# Editing a nanobody against a KTSC domain-containing protein

The surface this nanobody covers is a mostly helical face of a KTSC domain-containing protein from Flavobacteriaceae. It has a hydrophobic middle, a short loop bearing a histidine, and charged side chains at either end. All structures and effects described here are computed, not measured: each outcome rests on how a structure prediction rates the interface.

Target sequence: MRSILMLLLLFLASNNSFSQNYAIPLGTDKYLTCDELETLIVKKCELKYGWDDYELKSSFLEKIKLYSRHTSNFALVKMKDNDSYYVYCNISNDNFELFRVFIETGHNSGKLFNEYISPNKCDCK

Starting nanobody: QVQLQESGGGLVQAGDSLRLSCTTSGSTSRIKVVGWFRQAPGEEREFGASIVYNGKTHYADSVKGRFTISRDNAKNTVYLQMNSLKAEDTAVYYCAALVRLGSGSSDWYVYWGQGTQVTVSS

Predicted complex (target, then binder):
């Protein structure tokens, strides 16, 4: 029974094949709640770019903030229907920079968010 | 350095089609995006369409469904196929190449072509 439980726990851990701990770039190996992760991103990362509602001109996005620490990229996104920020992790350097350049060259911000940011929602709770 | 040359502009009737070409030269391997922008007299330059190095495309709502951006890597050329042209499409069309310098840098450079005039008469 203990051996089967150990194997089951190892199997469950291995089934999170893309669940590298999102907080390691922030200096901890703990899994955080989304609120804790947001707080740590704001505390530890450099705010690189930000856009408010009048810049985004989107039906659903209110604010986007892009953070980085070393080579790791994060986004905090506020939507018009929610007072809380959604947290996005492990954004590739290409997607991070393409998103910024496309916003600033007049591309549709909602479509950009869905293409470059939305797929990287953090696996936080 | 990147150089861009637009071609294919001209005077056409409403409902006609035109194909614009943007040929890139120089350090083209660092180009991440090629885009088409347009500027009507007295207006700000506005985004039309773009194609990313990985083949993804983006369009302004005003041209979606009528314009198609495509690329021929063998010719270092990006095309803008413009169908169902309207008088409001009258503008100077500029090609732009978005280049990222350095592997860890957020520095982007935008290289612009000289522009090609498209005039759509009613």

Numbering runs sequentially along each chain, with no antibody scheme applied. Both chains start with an L98 and an R100, so watch which one is meant. Edits are always in the binder, and each mutant is built on and compared with the working design, meaning the best one so far.

## S50→A

Binder S50, in CDR2, hydrogen-bonds to H107 in the target's loop. With S50→A, the predicted affinity for the target falls. The mutant has no reliable pose, so its contacts are unknown. Alanine is essentially serine without the hydroxyl, which suggests that the bond to H107 matters.

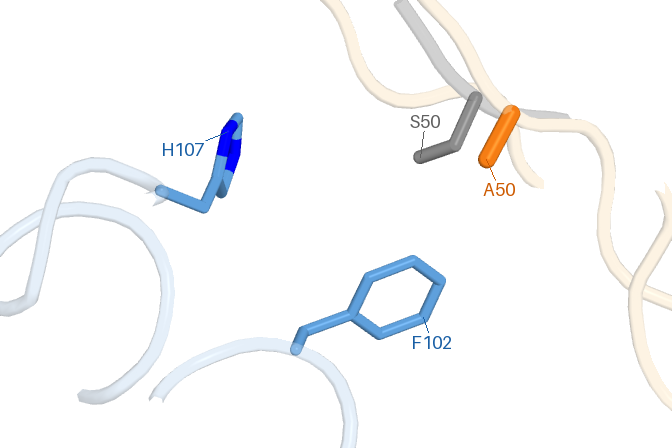
S50→A beside target F102 and H107, with the old side chain in gray, the new one in orange and target residues in blue. In every panel, a dashed line is a polar contact in that particular model; some don't hold up in repeat predictions, and the text doesn't count them.

## W108→F

In CDR3, binder W108 hydrogen-bonds to target E97 and lies against target E97, L98 and V101. W108→F appears, in the model, to impair binding. No dependable placement emerges. Phenylalanine is still aromatic, but it is smaller and lacks the indole NH, and either difference could be responsible.

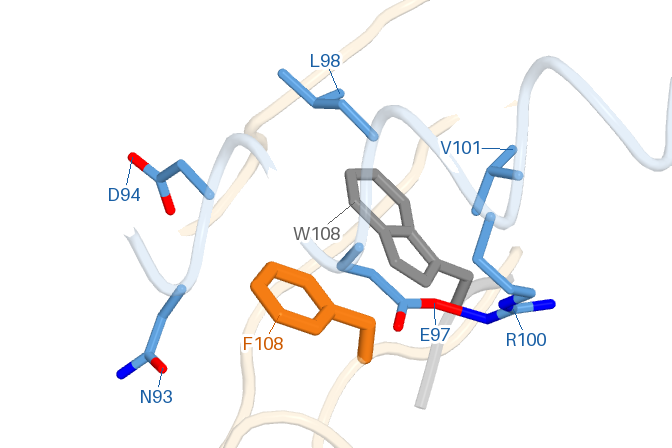
W108→F with target E97, L98 and V101 among the surrounding residues.

## H58→L

Binder H58, in CDR2, rests against target F102, H107 and Y116 and hydrogen-bonds to Y116. H58→L is a large predicted loss for binding, and the model cannot settle on a complex. Leucine offers hydrophobic bulk, but this site probably calls for a flat ring that can also hydrogen-bond.

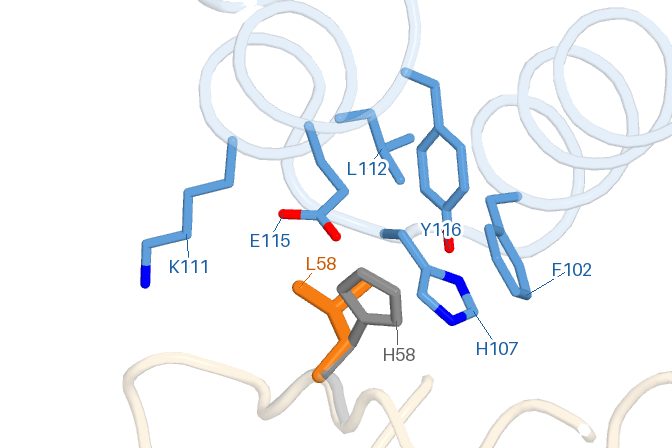
H58→L laid onto the earlier design's pose, near target F102, H107 and Y116.

## H58→K

Here lysine replaces the same histidine among target F102, H107 and Y116. Set against the working design, H58→K is predicted to underperform by a wide margin. The binder's position is again uncertain. Lysine can donate hydrogen bonds, but a flexible, charged chain is presumably a poor substitute for a ring among aromatic neighbours.

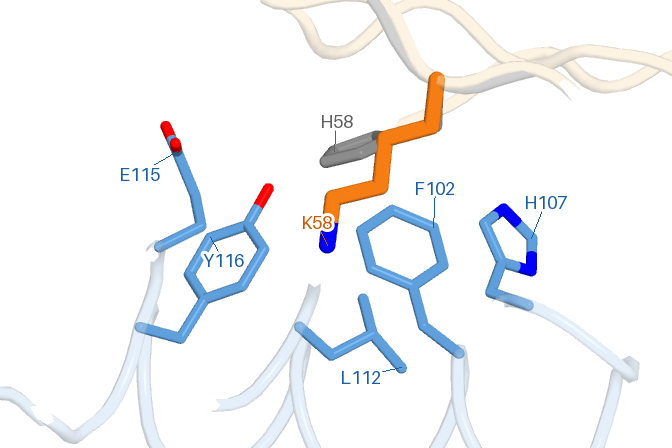
H58→K superimposed on the earlier pose, with target F102, H107, E115 and Y116.

## R100→M

Binder R100, in CDR3, forms a salt bridge with target D94. With R100→M, modelled affinity drops, and no trustworthy pose remains. Methionine keeps a long, flexible chain but has no charge, so the missing salt bridge is the likely cost.

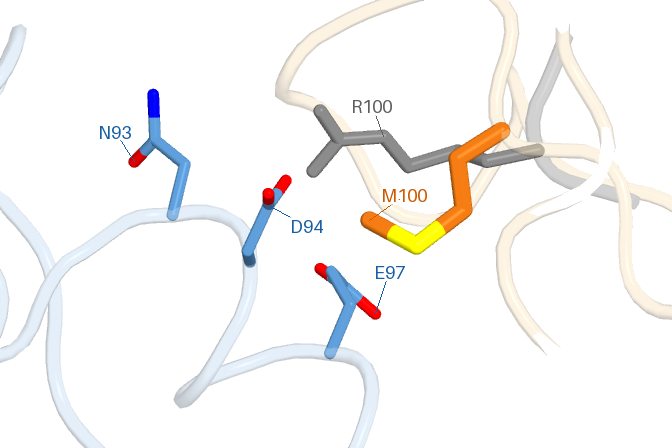
R100→M next to target N93, D94 and E97.

## R100→Y

This edit puts tyrosine in place of the arginine paired with target D94. R100→Y appears to impair predicted binding severely. The model gives no clear arrangement to inspect. Like methionine, tyrosine cannot make the ion pair, and its rigid ring may be harder to accommodate as well.

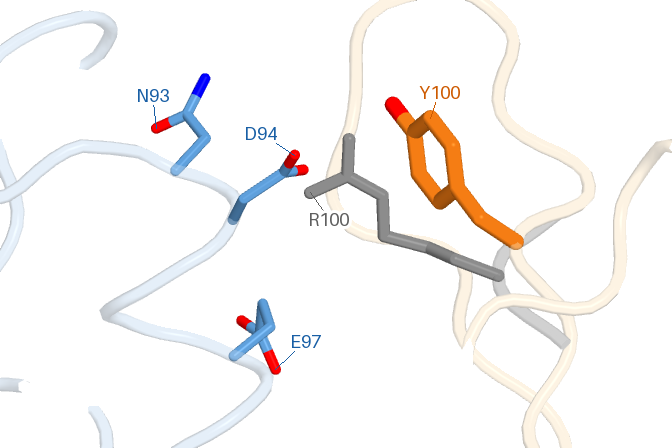
R100→Y next to target N93, D94 and E97.

## S50→V

Valine now replaces the binder serine that hydrogen-bonds to target H107. S50→V is a heavy loss for computed binding and leaves the pose unresolved. Both alanine and valine remove the hydroxyl, and valine's greater penalty suggests there is little room for a branched side chain.

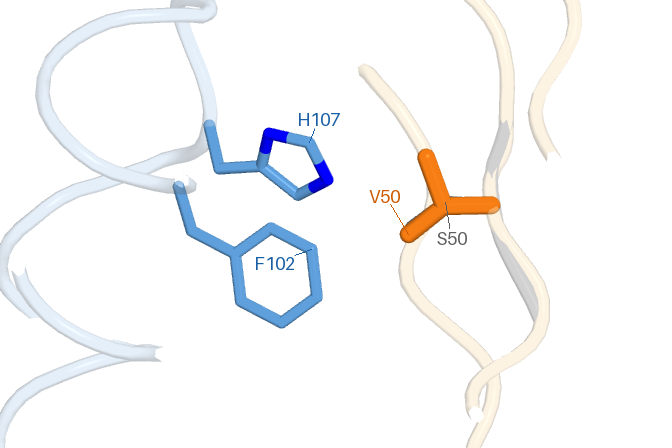
S50→V placed on the earlier pose, beside target F102 and H107.

## K32→N, S106→E and W108→N

Binder K32, in CDR1, only grazes target D94. Binder S106, in CDR3, hydrogen-bonds to target Y49 and makes a backbone hydrogen bond with target R100, while binder W108 covers target E97, L98 and V101. This set is predicted to fall far short of the working design, with no convincing pose. Removing the large ring and bringing an acid near target E97 are both plausible causes, but the edits cannot be separated.

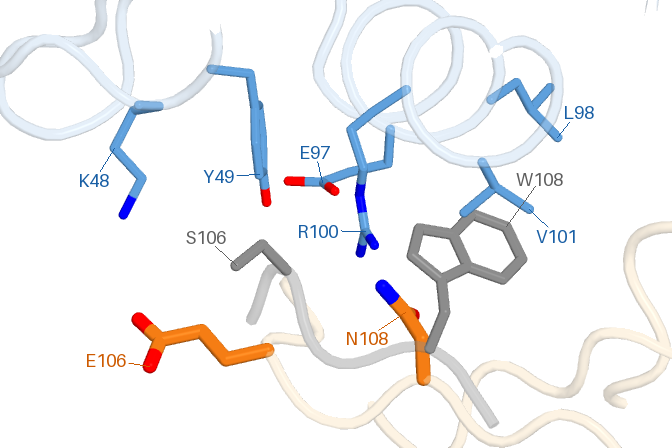
W108→N and S106→E laid onto the earlier pose, with target Y49, E97, L98, R100 and V101.

## V34→T

Binder V34, in CDR1, has no lasting contact with the target. With V34→T, predicted affinity declines. Threonine makes no steady contact either, so the interface does not explain the result. This position usually points into a nanobody's core, where a hydroxyl might unsettle the support for CDR1.

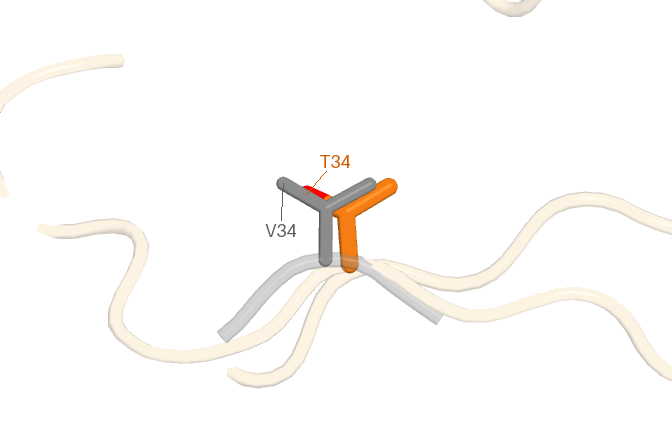
V34→T, with no target residue close enough to be drawn.

## V52→I, H58→R and S106→I

Binder V52, in CDR2, sits against target F102, and binder H58 meets target F102, H107 and Y116. Binder S106 has hydrogen bonds with target Y49 and R100. Together, the edits appear to weaken modelled binding sharply, and the complex is too uncertain to read. The other replacements of H58 make H58→R a suspect, though neither isoleucine is tested alone.

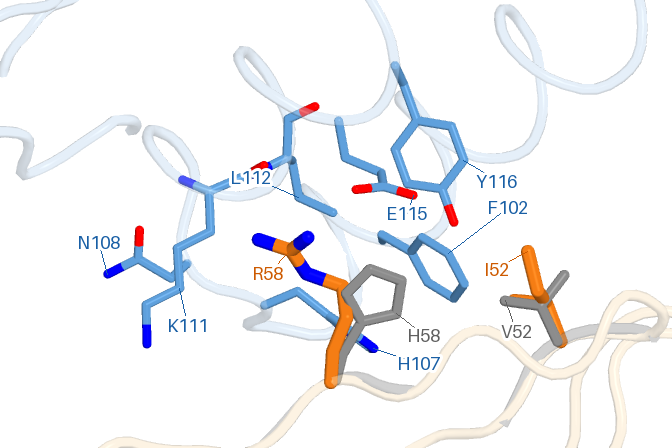
H58→R and V52→I overlaid on the earlier pose, near target F102, H107, E115 and Y116.

## Y53→D, S103→N and V110→L

Binder Y53, in CDR2, hydrogen-bonds to target D94, while binder S103 and V110, in CDR3, have no consistent target contact. The combination is a predicted gain for binding and becomes the working design.

The new D53 makes no steady contact, and binder N103 and L110 just brush target N93 and T105, respectively. Elsewhere, binder K32 gains a salt bridge with target D94, and binder W108 now leans on D94 while losing target V101. Binder H58 trades its hydrogen bond to target Y116 for one to E115, and binder K56 loses its salt bridge with E115. Removing the tyrosine may let K32 reach D94, but no single edit can take the credit.

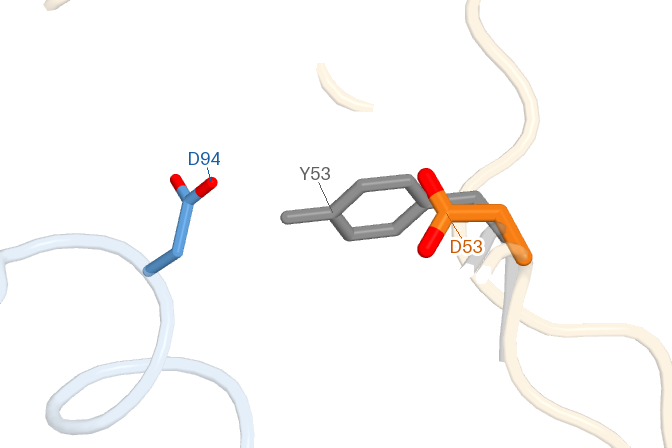
Y53→D shown with target D94.

## L98→F

Binder L98, in CDR3, touches target V101. Compared with the working design, L98→F is predicted to bind better, so it is carried forward.

The ring reaches target V101, F102 and T105, and the gain probably comes from covering more of this largely hydrophobic patch. The binder's K56 salt bridge to target E115 and its H58 hydrogen bond to target Y116 both return. Binder R100 also settles against target E97, while binder W108 comes away from target D94.

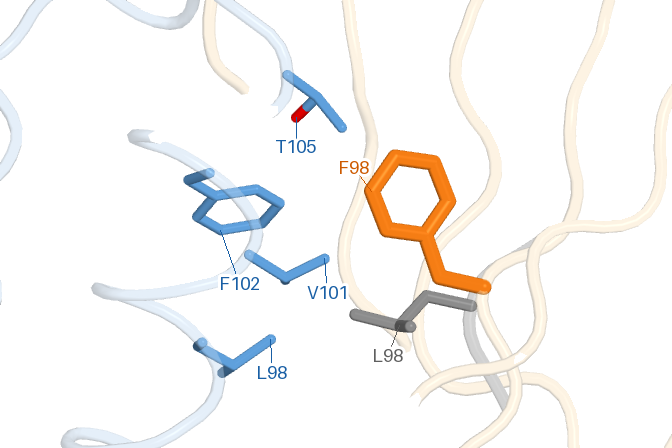
Binder L98→F with target L98, V101, F102 and T105.

## W108→Y

In the current working design, binder W108 lies across target E97, L98 and V101. With W108→Y, computed affinity falls steeply.

Tyrosine keeps target E97 and L98 and adds a hydrogen bond to D94, but it misses V101. Also gone are the binder's H58 hydrogen bond to target Y116, its R100 packing against target E97, and its S106 backbone hydrogen bond with target R100. Since phenylalanine also fares worse here, the breadth of the indole seems to matter more than an extra polar contact.

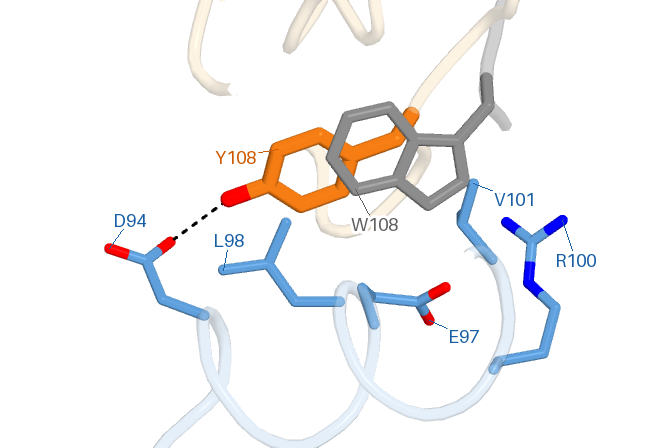
W108→Y among target D94, E97, L98, R100 and V101.

## S106→R

Binder S106 now has just its backbone hydrogen bond with target R100. S106→R appears to improve binding in the model and joins the working design.

Arginine keeps that bond, lies along target F96 and E97, hydrogen-bonds to N73 and forms a salt bridge with E97. Its long chain and charged tip suit a site offering both a ring and an acid. These additions apparently outweigh its closeness to the positive target K48.

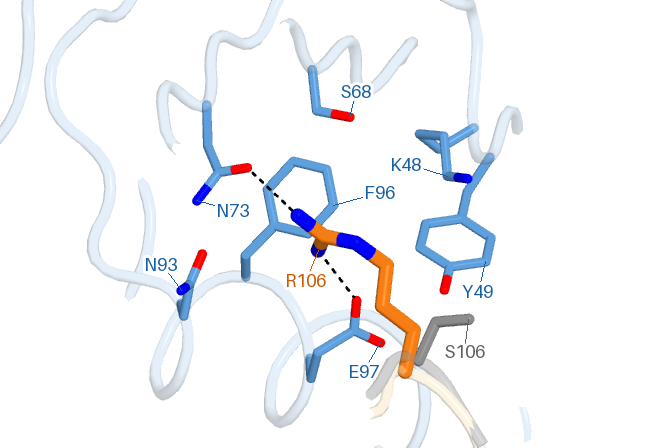
S106→R with target K48, N73, F96 and E97 among its neighbours.

## F98→S, R100→P and R106→N

Binder F98 covers target V101, F102 and T105. Binder R100 pairs with target D94 and rests on E97, and binder R106 engages target N73, F96, E97 and R100. Changing them together is a major predicted loss for binding, and no credible pose is found. The set removes a hydrophobic ring and the charges behind the salt bridges, while proline may distort CDR3. Each edit's share is unknown.

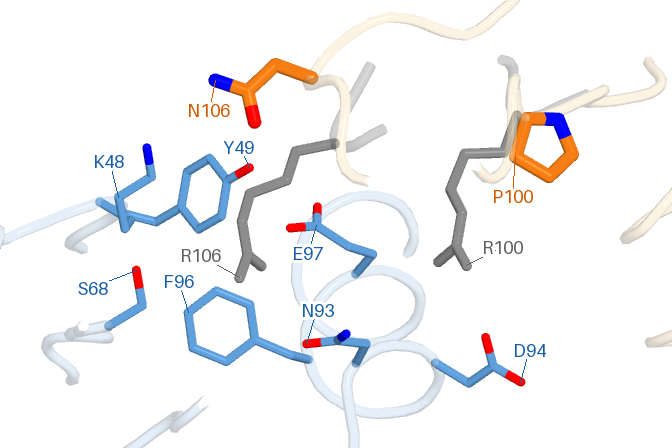
R106→N and R100→P laid onto the earlier pose, near target D94, F96 and E97.

## H58→Y

Binder H58 still contacts target F102, H107 and Y116, and now hydrogen-bonds to both E115 and Y116. H58→Y is expected to bind less well than the working design.

Tyrosine retains target F102, H107 and the hydrogen bond to Y116, and it reaches K111 and L112. However, it gives up the E115 bond and the packing against Y116. Binder D61 also loses its salt bridge with target K111, and binder W108 its hydrogen bond to the target E97 backbone. A polar ring seems better tolerated than leucine or lysine, but this one may be too long.

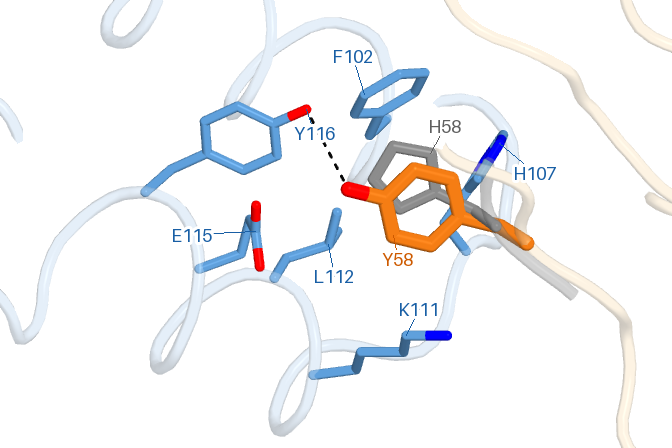
H58→Y surrounded by target F102, H107, K111, L112, E115 and Y116.

## S105→H

Binder S105, in CDR3, makes no persistent contact with the target. With S105→H, predicted affinity drops substantially.

Histidine presses against target K48, F96 and E97 and hydrogen-bonds to N73 and E97. Binder W108 picks up target D94 and binder R106 moves away from target K48, but binder F98 loses target F102 and binder K32 loses target L98. The histidine may compete for the site R106 already uses and shift the binder off the hydrophobic middle. More local contacts need not make a better interface.

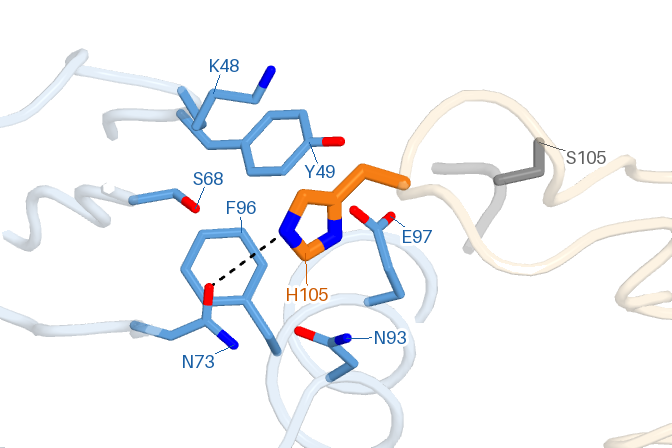
S105→H beside target K48, N73, F96 and E97.

## The resulting design

The best design overall carries Y53→D, L98→F, S103→N, S106→R and V110→L. It is predicted to bind far better than the starting nanobody, and its interface is modelled with confidence.

Final nanobody: QVQLQESGGGLVQAGDSLRLSCTTSGSTSRIKVVGWFRQAPGEEREFGASIVDNGKTHYADSVKGRFTISRDNAKNTVYLQMNSLKAEDTAVYYCAAFVRLGNGSRDWYLYWGQGTQVTVSS

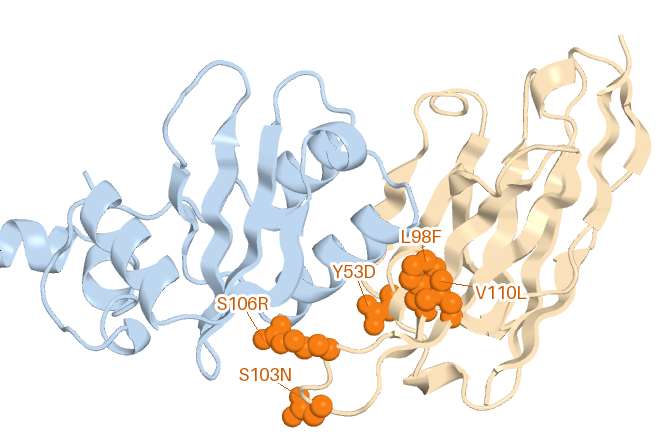
The whole final complex, with the target in pale blue, the binder in pale orange and the side chains that differ from the start as orange spheres.

## What this target wants from a binder

The predictions favor large aromatic side chains over the hydrophobic middle: binder F98 on target V101, F102 and T105, and binder W108 on target E97, L98 and V101. Binder V33, F37, F47 and V52 complete the cover from target F102 to H107, though none is tested on its own.

Near the target's acids, they favor positive charge, with binder R100 facing D94 and binder R106 facing E97. The binder's K32 and K56 also pair with target D94 and E115, and its D61 with target K111. Around target H107, compact polar residues do best: serine at binder position 50 for its hydroxyl, and histidine at 58 for a small ring that both packs and hydrogen-bonds.

The predictions argue against nonpolar replacements for binder S50, swapping out H58, neutralizing R100 or shrinking W108. They also disfavor threonine at binder position 34, and histidine at 105 alongside R106. Added contacts look most useful when they leave the central packing intact.